Biochemist: The target is UPF0250 protein GNH96_02860 from Methylococcus.

Target sequence: MSLDELLDFPCEFPIKVFGSAEGGFAASVEAAVRLAAPELEEVSVTVRASGGGRFVAVTVTITASSQAQIEAIYGRIGTLPGVLMVL

Starting nanobody, numbered sequentially along the chain: QVQLVESGGGLVQAGGSLRLSCTASGRTFSIAIMAWFRQAPGKERDRVSAIFWSIGSTWYHDSVKGRFTISRDNAKNTVYLQMNSLKPEDTAVYYCAALAITNGGFDFLRLYWGQGTQVTVSS

Predicted starting complex, target first:
């Protein structure tokens, strides 16, 4: 079963990462995305506070080119310290 | 480890409406996308609609735009498909699909499927 059934690549693909509000978390998420997919040109990043300021929601929006690219990104984000959830 | 259960299918006359629901359940998972597909006898499975879970943005197949609306209830892990102005051509088994990650960290993204619910539109 393939993501190609779900998505028409290339496509906009938002990834939401919920984690600790410690400084540098959003930068770490963007770095992980770019390391996993160095071919990316544009990466949009937004940050929102959550949990009364104890957490942040980082949304990284990419133009995804393949299932393998998306899987690589999720995999690398999942190894970051402070990640509580990836959506 | 994600289970999807569809409901709301049935028999309806042309011009009528149905609302499909699909609830995701399981242990420790995050939804990225939920979608509806349909398959009529002798045809390939078609994408009907999808919703990006985190931001709520939606996609529709051209054949259903203006008639079908996808929506979500985050608290219930439930996606809905409101189907209005139904046509006999909409007759199909409708499948819920979810792109999800289980057990945060190193988990593999997987596409999960429900068992399907029959929608039959009579003329």
């Amino acid at each position: 079963m393939s993501l190609d059934e779900l998505l028409d690549f290339p496509c906009e693909f938002p990834i939401k990462v919920f984690g600790s509000a410690e400084g540098g978390f959003a930068a770490s998420v963007e770095a992980a995305v770019r390391l996993a997919a160095p071919e990316l040109e544009e990466v949009s990043v937004t940050v929102r506070a959550s949990g009364g300021g104890r957490f942040v929601a980082v949304t990284v929006t990419i133009t995804a080119s393949s299932q393998a690219q998306i899987e690589a990104i999720y995999g690398r984000i999942g190894t970051l310290p402070g990640v509580l959830m990836v959506l | 480890q994600v289970q999807l259960v569809e409901s709301g299918g049935g028999l309806v006359q042309a011009g009528g409406s149905l609302r499909l629901s699909c609830t995701a359940s399981g242990r420790t998972f995050s939804i990225a996308i939920m979608a509806w597909f349909r398959q009529a006898p002798g045809k390939e499975r078609d994408r009907v609609s999808a919703i990006f879970w985190s931001i709520g943005s939606t996609w529709y197949h051209d054949s259903v735009k203006g008639r079908f609306t996808i929506s979500r209830d985050n608290a219930k892990n439930t996606v809905y498909l409101q189907m209005n102005s139904l046509k006999p051509e909409d007759t199909a088994v409708y499948y819920c699909a979810a792109l999800a990650i289980t057990n945060g960290g190193f988990d593999f993204l997987r596409l999960y499927w429900g068992q399907g619910t029959q929608v039959t539109v009579s003329s």

Structural biologist: Every structure and outcome here is computed rather than measured, so real binding may differ.

Biochemist: What does A to N at position 100 of the binder do?

Structural biologist: A100, in CDR3, has no stable contact with the target. The substitution is expected to leave affinity about the same. Asparagine finds no partner either, and although a few contacts shift elsewhere, the starting design remains the incumbent.

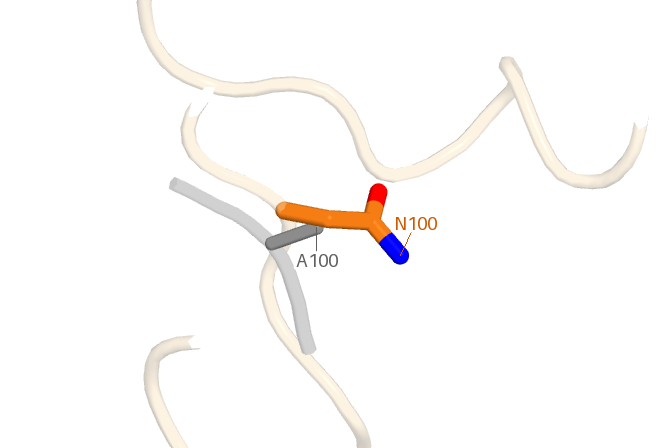
A to N at position 100, with no target residue near enough to draw; close-ups show the old side chain gray, the new one orange and target residues blue. Throughout, dashed lines are the polar contacts of just the one model drawn; only those that persist from model to model count as bonds in the text.

Biochemist: And G to L at position 105?

Structural biologist: This CDR3 glycine only grazes the target's Y74. The mutant is computed to be roughly neutral and is not kept. Leucine makes no lasting contact, so its greasy side chain probably has nothing to bury against.

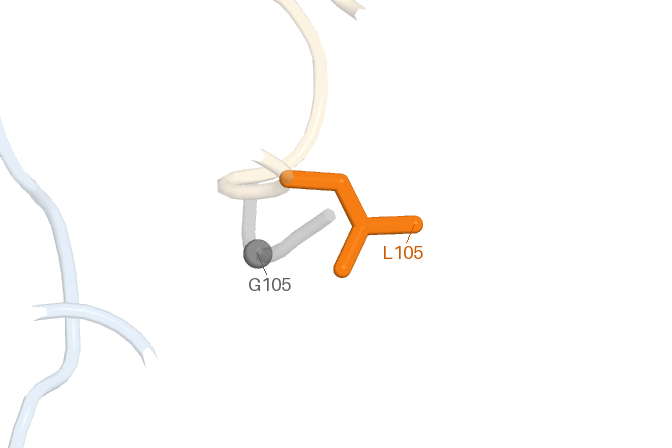
G to L at position 105, with the old binder laid onto the new pose and no target residue near enough to draw.

Biochemist: What about N to L at position 103?

Structural biologist: N103, also in CDR3, has no steady partner. This substitution is expected to enhance affinity greatly, and the mutant becomes the incumbent. Leucine rests against the target's V86, a hydrophobic strand residue that likely suits it better than a polar amide. Elsewhere, the binder's F108 gains contact with the target's Y74 and G75, and the backbone of its S54 forms a hydrogen bond to the target's K16.

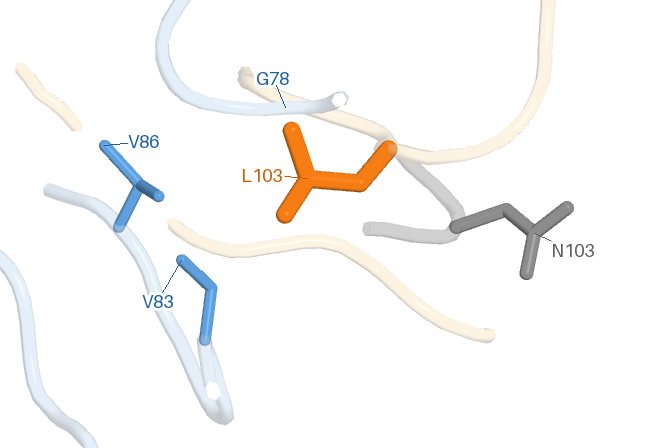
N to L at position 103, with target residues G78, V83 and V86.

Biochemist: How does S to T at position 54 fare?

Structural biologist: Besides making that hydrogen bond, this CDR2 serine lies against the target's K16 and L87. The mutant is expected to be a much weaker binder. Threonine keeps the L87 contact but loses K16, hydrogen bond included. Its extra methyl group may keep the loop from settling into place.

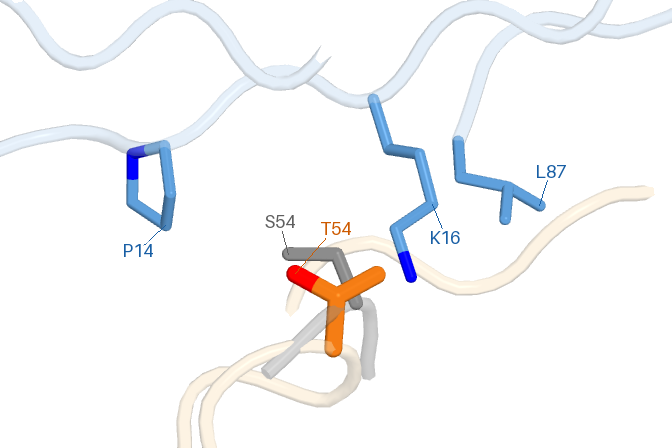
S to T at position 54, with target residues P14, K16 and L87.

Biochemist: Next is I to V at position 101.

Structural biologist: I101, in CDR3, touches the target's Y74, V86 and L87. Shortening it is computed to be favorable, making this the new incumbent. Valine holds on to Y74 and V86 while letting go of L87. I infer that space is limited, and a smaller hydrophobic group fits more comfortably.

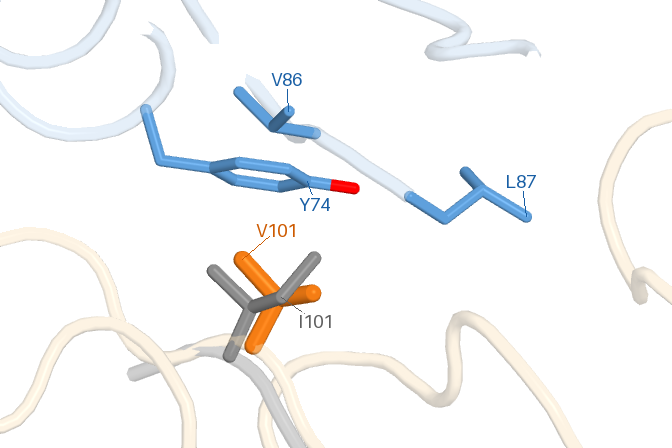
I to V at position 101, with target residues Y74, V86 and L87.

Biochemist: What happens with S to D at position 54?

Structural biologist: The serine still touches the target's K16 and L87, with its backbone hydrogen-bonded to K16. Aspartate is expected to reduce affinity sharply. It touches both residues and forms a salt bridge with K16, but the backbone hydrogen bond disappears. The charge pair apparently cannot make up for that loss, or for the cost of stripping water from a carboxylate.

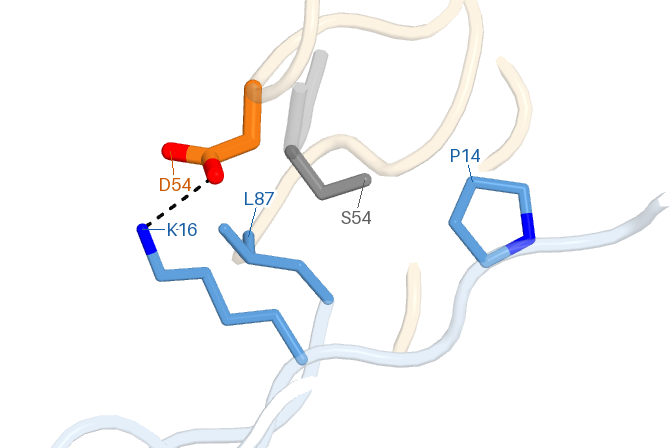
S to D at position 54, with target residues P14, K16 and L87.

Biochemist: And S to T at position 54, now with V101 in place?

Structural biologist: Serine starts with the same hold on the target's K16 and L87. The result is computed to be strongly unfavorable. Threonine again retains only L87, so shortening residue 101 does not seem to relieve the problem.

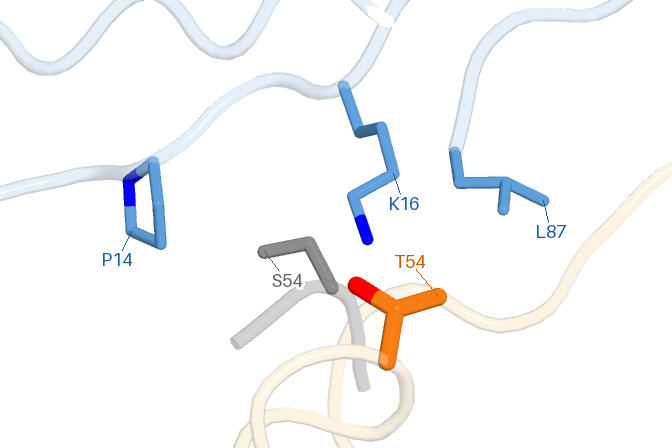
S to T at position 54 in the V101 background, with target residues P14, K16 and L87.

Biochemist: What does I to V at position 33 do?

Structural biologist: I33, in CDR1, sits against the target's L6 and F13. A weaker binder is expected from this substitution. Valine reaches L6 but not F13, which suggests that isoleucine's extra carbon is needed to span this hydrophobic patch.

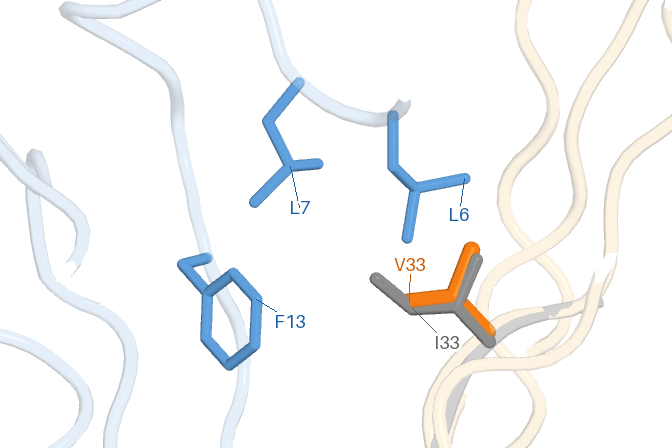
I to V at position 33, with target residues L6, L7 and F13.

Biochemist: How about W to F at position 53?

Structural biologist: This CDR2 tryptophan leans on L87, the target's last residue. Phenylalanine is expected to enhance affinity substantially, and the mutant takes over as incumbent. The smaller ring only brushes L87, and the binder's S54 loses its L87 contact too. The contacts alone don't explain the gain, though less crowding at the end of the target's strand is a possibility.

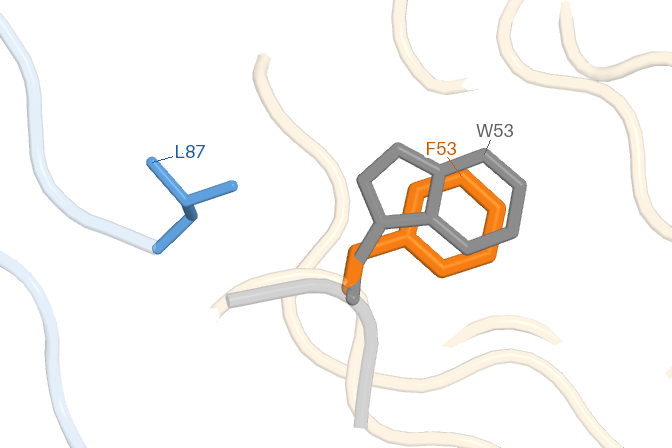
W to F at position 53, with target residue L87.

Biochemist: Next door, there is F to A at position 52.

Structural biologist: F52 lies against the target's F13 and P14. The substitution is computed to be highly unfavorable. Alanine keeps P14 but cannot reach F13, and the binder's L99 loses the target's L6. Removing the ring probably leaves a hydrophobic patch poorly covered, which new contacts elsewhere do not offset.

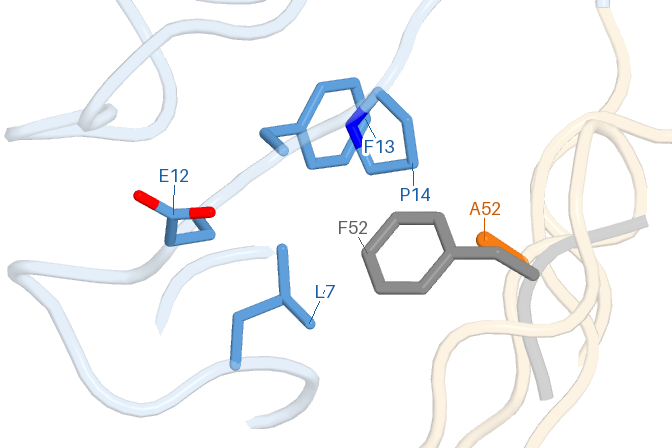
F to A at position 52, with target residues L7, E12, F13 and P14.

Biochemist: What about A to M at position 32?

Structural biologist: A32, in CDR1, makes only glancing contact with the target's Y74 and L87. This mutant is expected to be a far weaker binder. Methionine reaches F13, Y74 and L87, but its neighbors pay. The binder's S30 loses both the target's M85 and its hydrogen bond to the V86 backbone, and the binder's I33 loses F13. The longer side chain likely wedges the loop away.

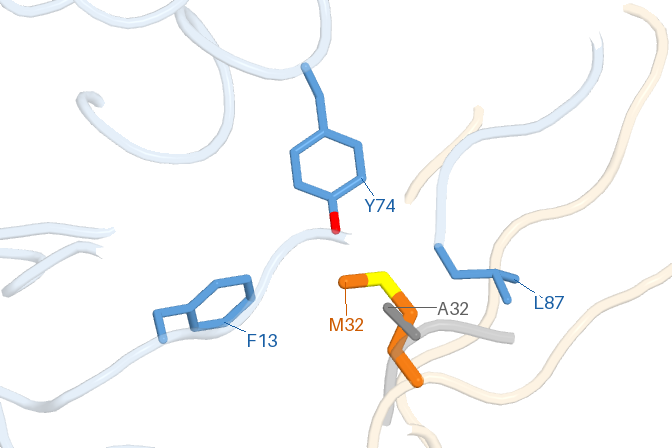
A to M at position 32, with target residues F13, Y74 and L87.

Biochemist: And W to S at position 59?

Structural biologist: W59, in CDR2, has no persistent target contact. Little change in affinity is expected, and the incumbent stays. Serine makes no contact either, so the position seems to matter little to the interface, although the binder's R47 picks up a hydrogen bond to the backbone of the target's E5.

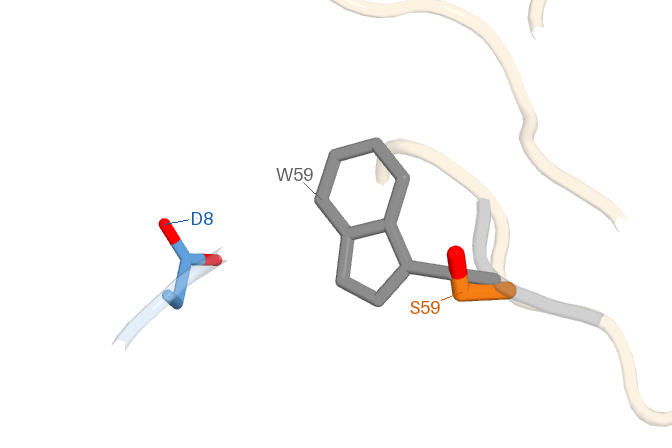
W to S at position 59, with target residue D8.

Biochemist: How does L to F at position 109 turn out?

Structural biologist: L109, in CDR3, nestles against I70, E71 and Y74 on a target helix. A large reduction in affinity is expected. Phenylalanine keeps those contacts and adds the target's L3, but the binder's V101 loses the target's V86. The rigid ring may fit only by displacing another part of CDR3.

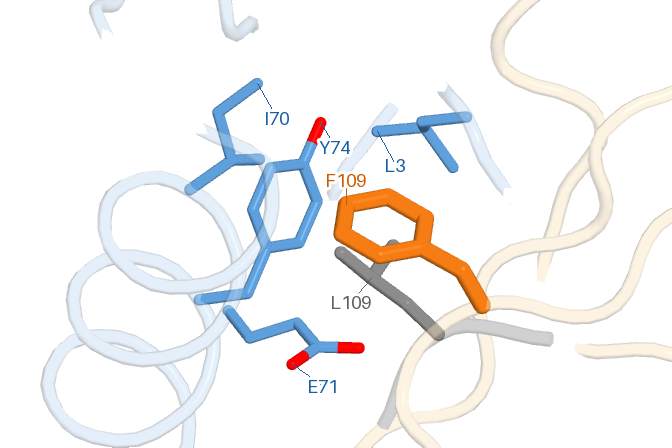
L to F at position 109, with target residues L3, I70, E71 and Y74.

Biochemist: What does S to I at position 54 do?

Structural biologist: In the incumbent, the serine's contact is its backbone hydrogen bond to the target's K16. Isoleucine is computed to be very unfavorable. It touches K16 and L87, but the hydrogen bond is lost, as with threonine and aspartate. All are larger than serine and differ in chemistry, which suggests that the loop needs a small residue to make that bond.

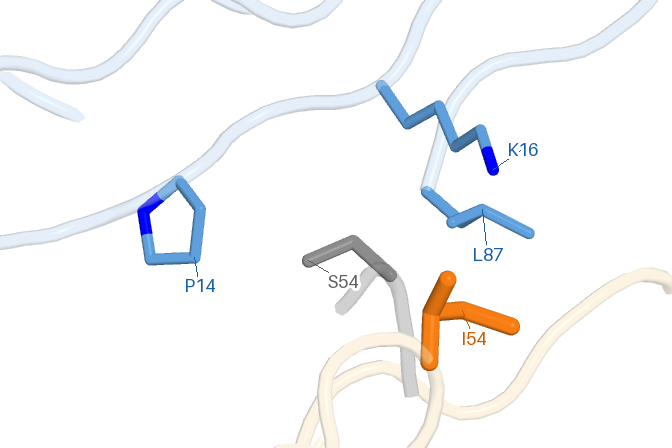
S to I at position 54, with target residues P14, K16 and L87.

Biochemist: And A to W at position 32?

Structural biologist: The alanine just skims the target's Y74 and L87. With tryptophan, a much weaker binder is expected. The prediction gives no reliable binding arrangement, so the new contacts can't be trusted. Taken with methionine, it suggests there is little room here.

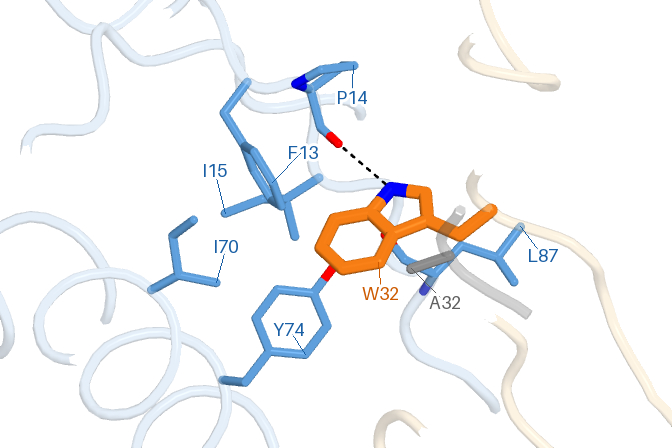
A to W at position 32, with target residues F13, P14, I15, I70, Y74 and L87.

Biochemist: What about L to A at position 109?

Structural biologist: Leucine covers the target's I70, E71 and Y74. Cutting it back is expected to reduce affinity, though less than phenylalanine does. Alanine retains only Y74. The site seems to need enough side chain to cover the helix, without the bulk of a ring.

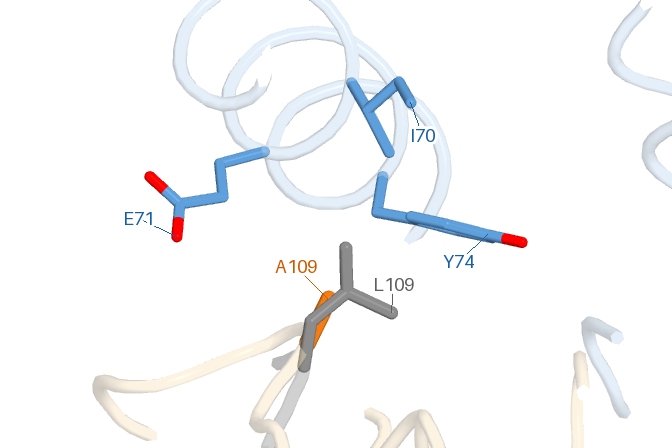
L to A at position 109, with target residues I70, E71 and Y74.

Biochemist: How does F to L at position 108 compare?

Structural biologist: F108, in CDR3, lies over the target's G75. The mutant is expected to bind about as well as the incumbent, which is retained. Leucine touches Y74 instead, while the binder's L103 gains the target's G78 and its V101 loses the target's V86. These shifts may roughly cancel.

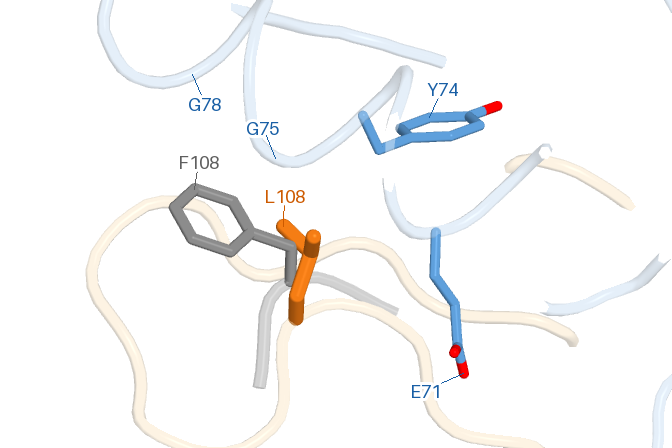
F to L at position 108, with target residues E71, Y74, G75 and G78.

Biochemist: And V to F at position 101?

Structural biologist: Valine sits against the target's Y74 and V86. The substitution is computed to be markedly unfavorable. Phenylalanine keeps both and reaches L87, while the binder's S30 loses the target's M85. Valine ranks above both isoleucine and phenylalanine, consistent with a tight space.

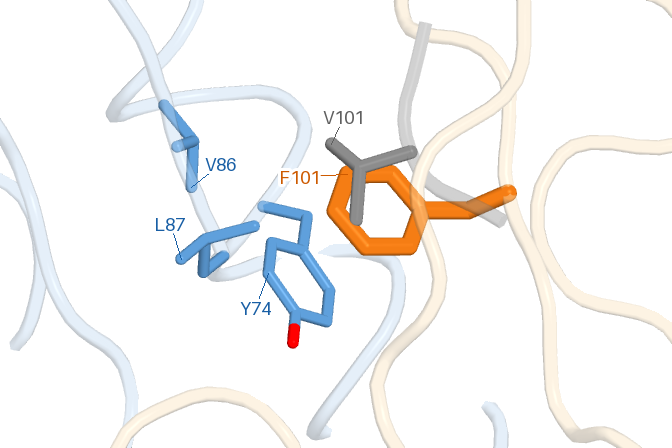
V to F at position 101, with target residues Y74, V86 and L87.

Biochemist: Which design is best overall?

Structural biologist: The one combining N to L at position 103, I to V at position 101 and W to F at position 53. It is expected to be a far stronger binder than the start, and its interface is predicted with confidence.

Final sequence: QVQLVESGGGLVQAGGSLRLSCTASGRTFSIAIMAWFRQAPGKERDRVSAIFFSIGSTWYHDSVKGRFTISRDNAKNTVYLQMNSLKPEDTAVYYCAALAVTLGGFDFLRLYWGQGTQVTVSS

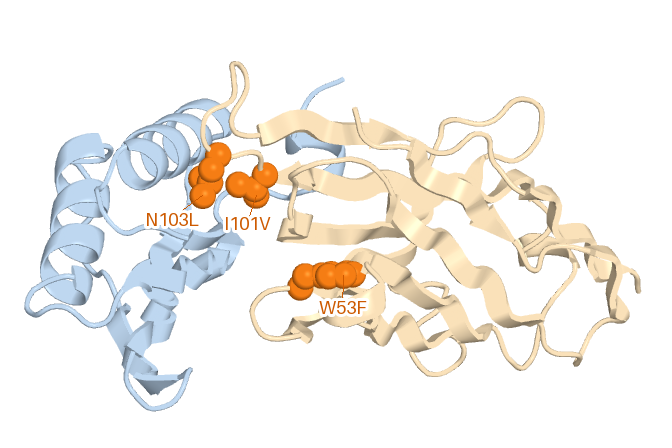
The final complex, with the target pale blue, the binder pale orange and the side chains that differ from the start as orange spheres.

Biochemist: So what does this target want from a binder?

Structural biologist: The predictions favor hydrophobic side chains of well-matched size. In CDR3, that means leucine at 103 against the target's M85 and V86, valine at 101 against Y74 and V86, and leucine at 109 against I70, E71 and Y74. They also favor isoleucine at 33 and phenylalanine at 52 to cover the target's L6, F13 and P14, and phenylalanine over tryptophan at 53. Small residues do best at 32 and 54, apparently preserving the hydrogen bonds from the binder's S30 to the target's V86 and from its S54 to K16.

In the model, the binder's F37 and L99 also cover the target's L6, and its R45 and R47 form salt bridges with E5 and D8, though no mutant tests them. The substitutions at 59, 100, 105 and 108 make little predicted difference. The predictions argue against shrinking 33, 52 or 109, and against enlarging 32, 54, 101 or 109, even when the bigger side chain touches more of the target.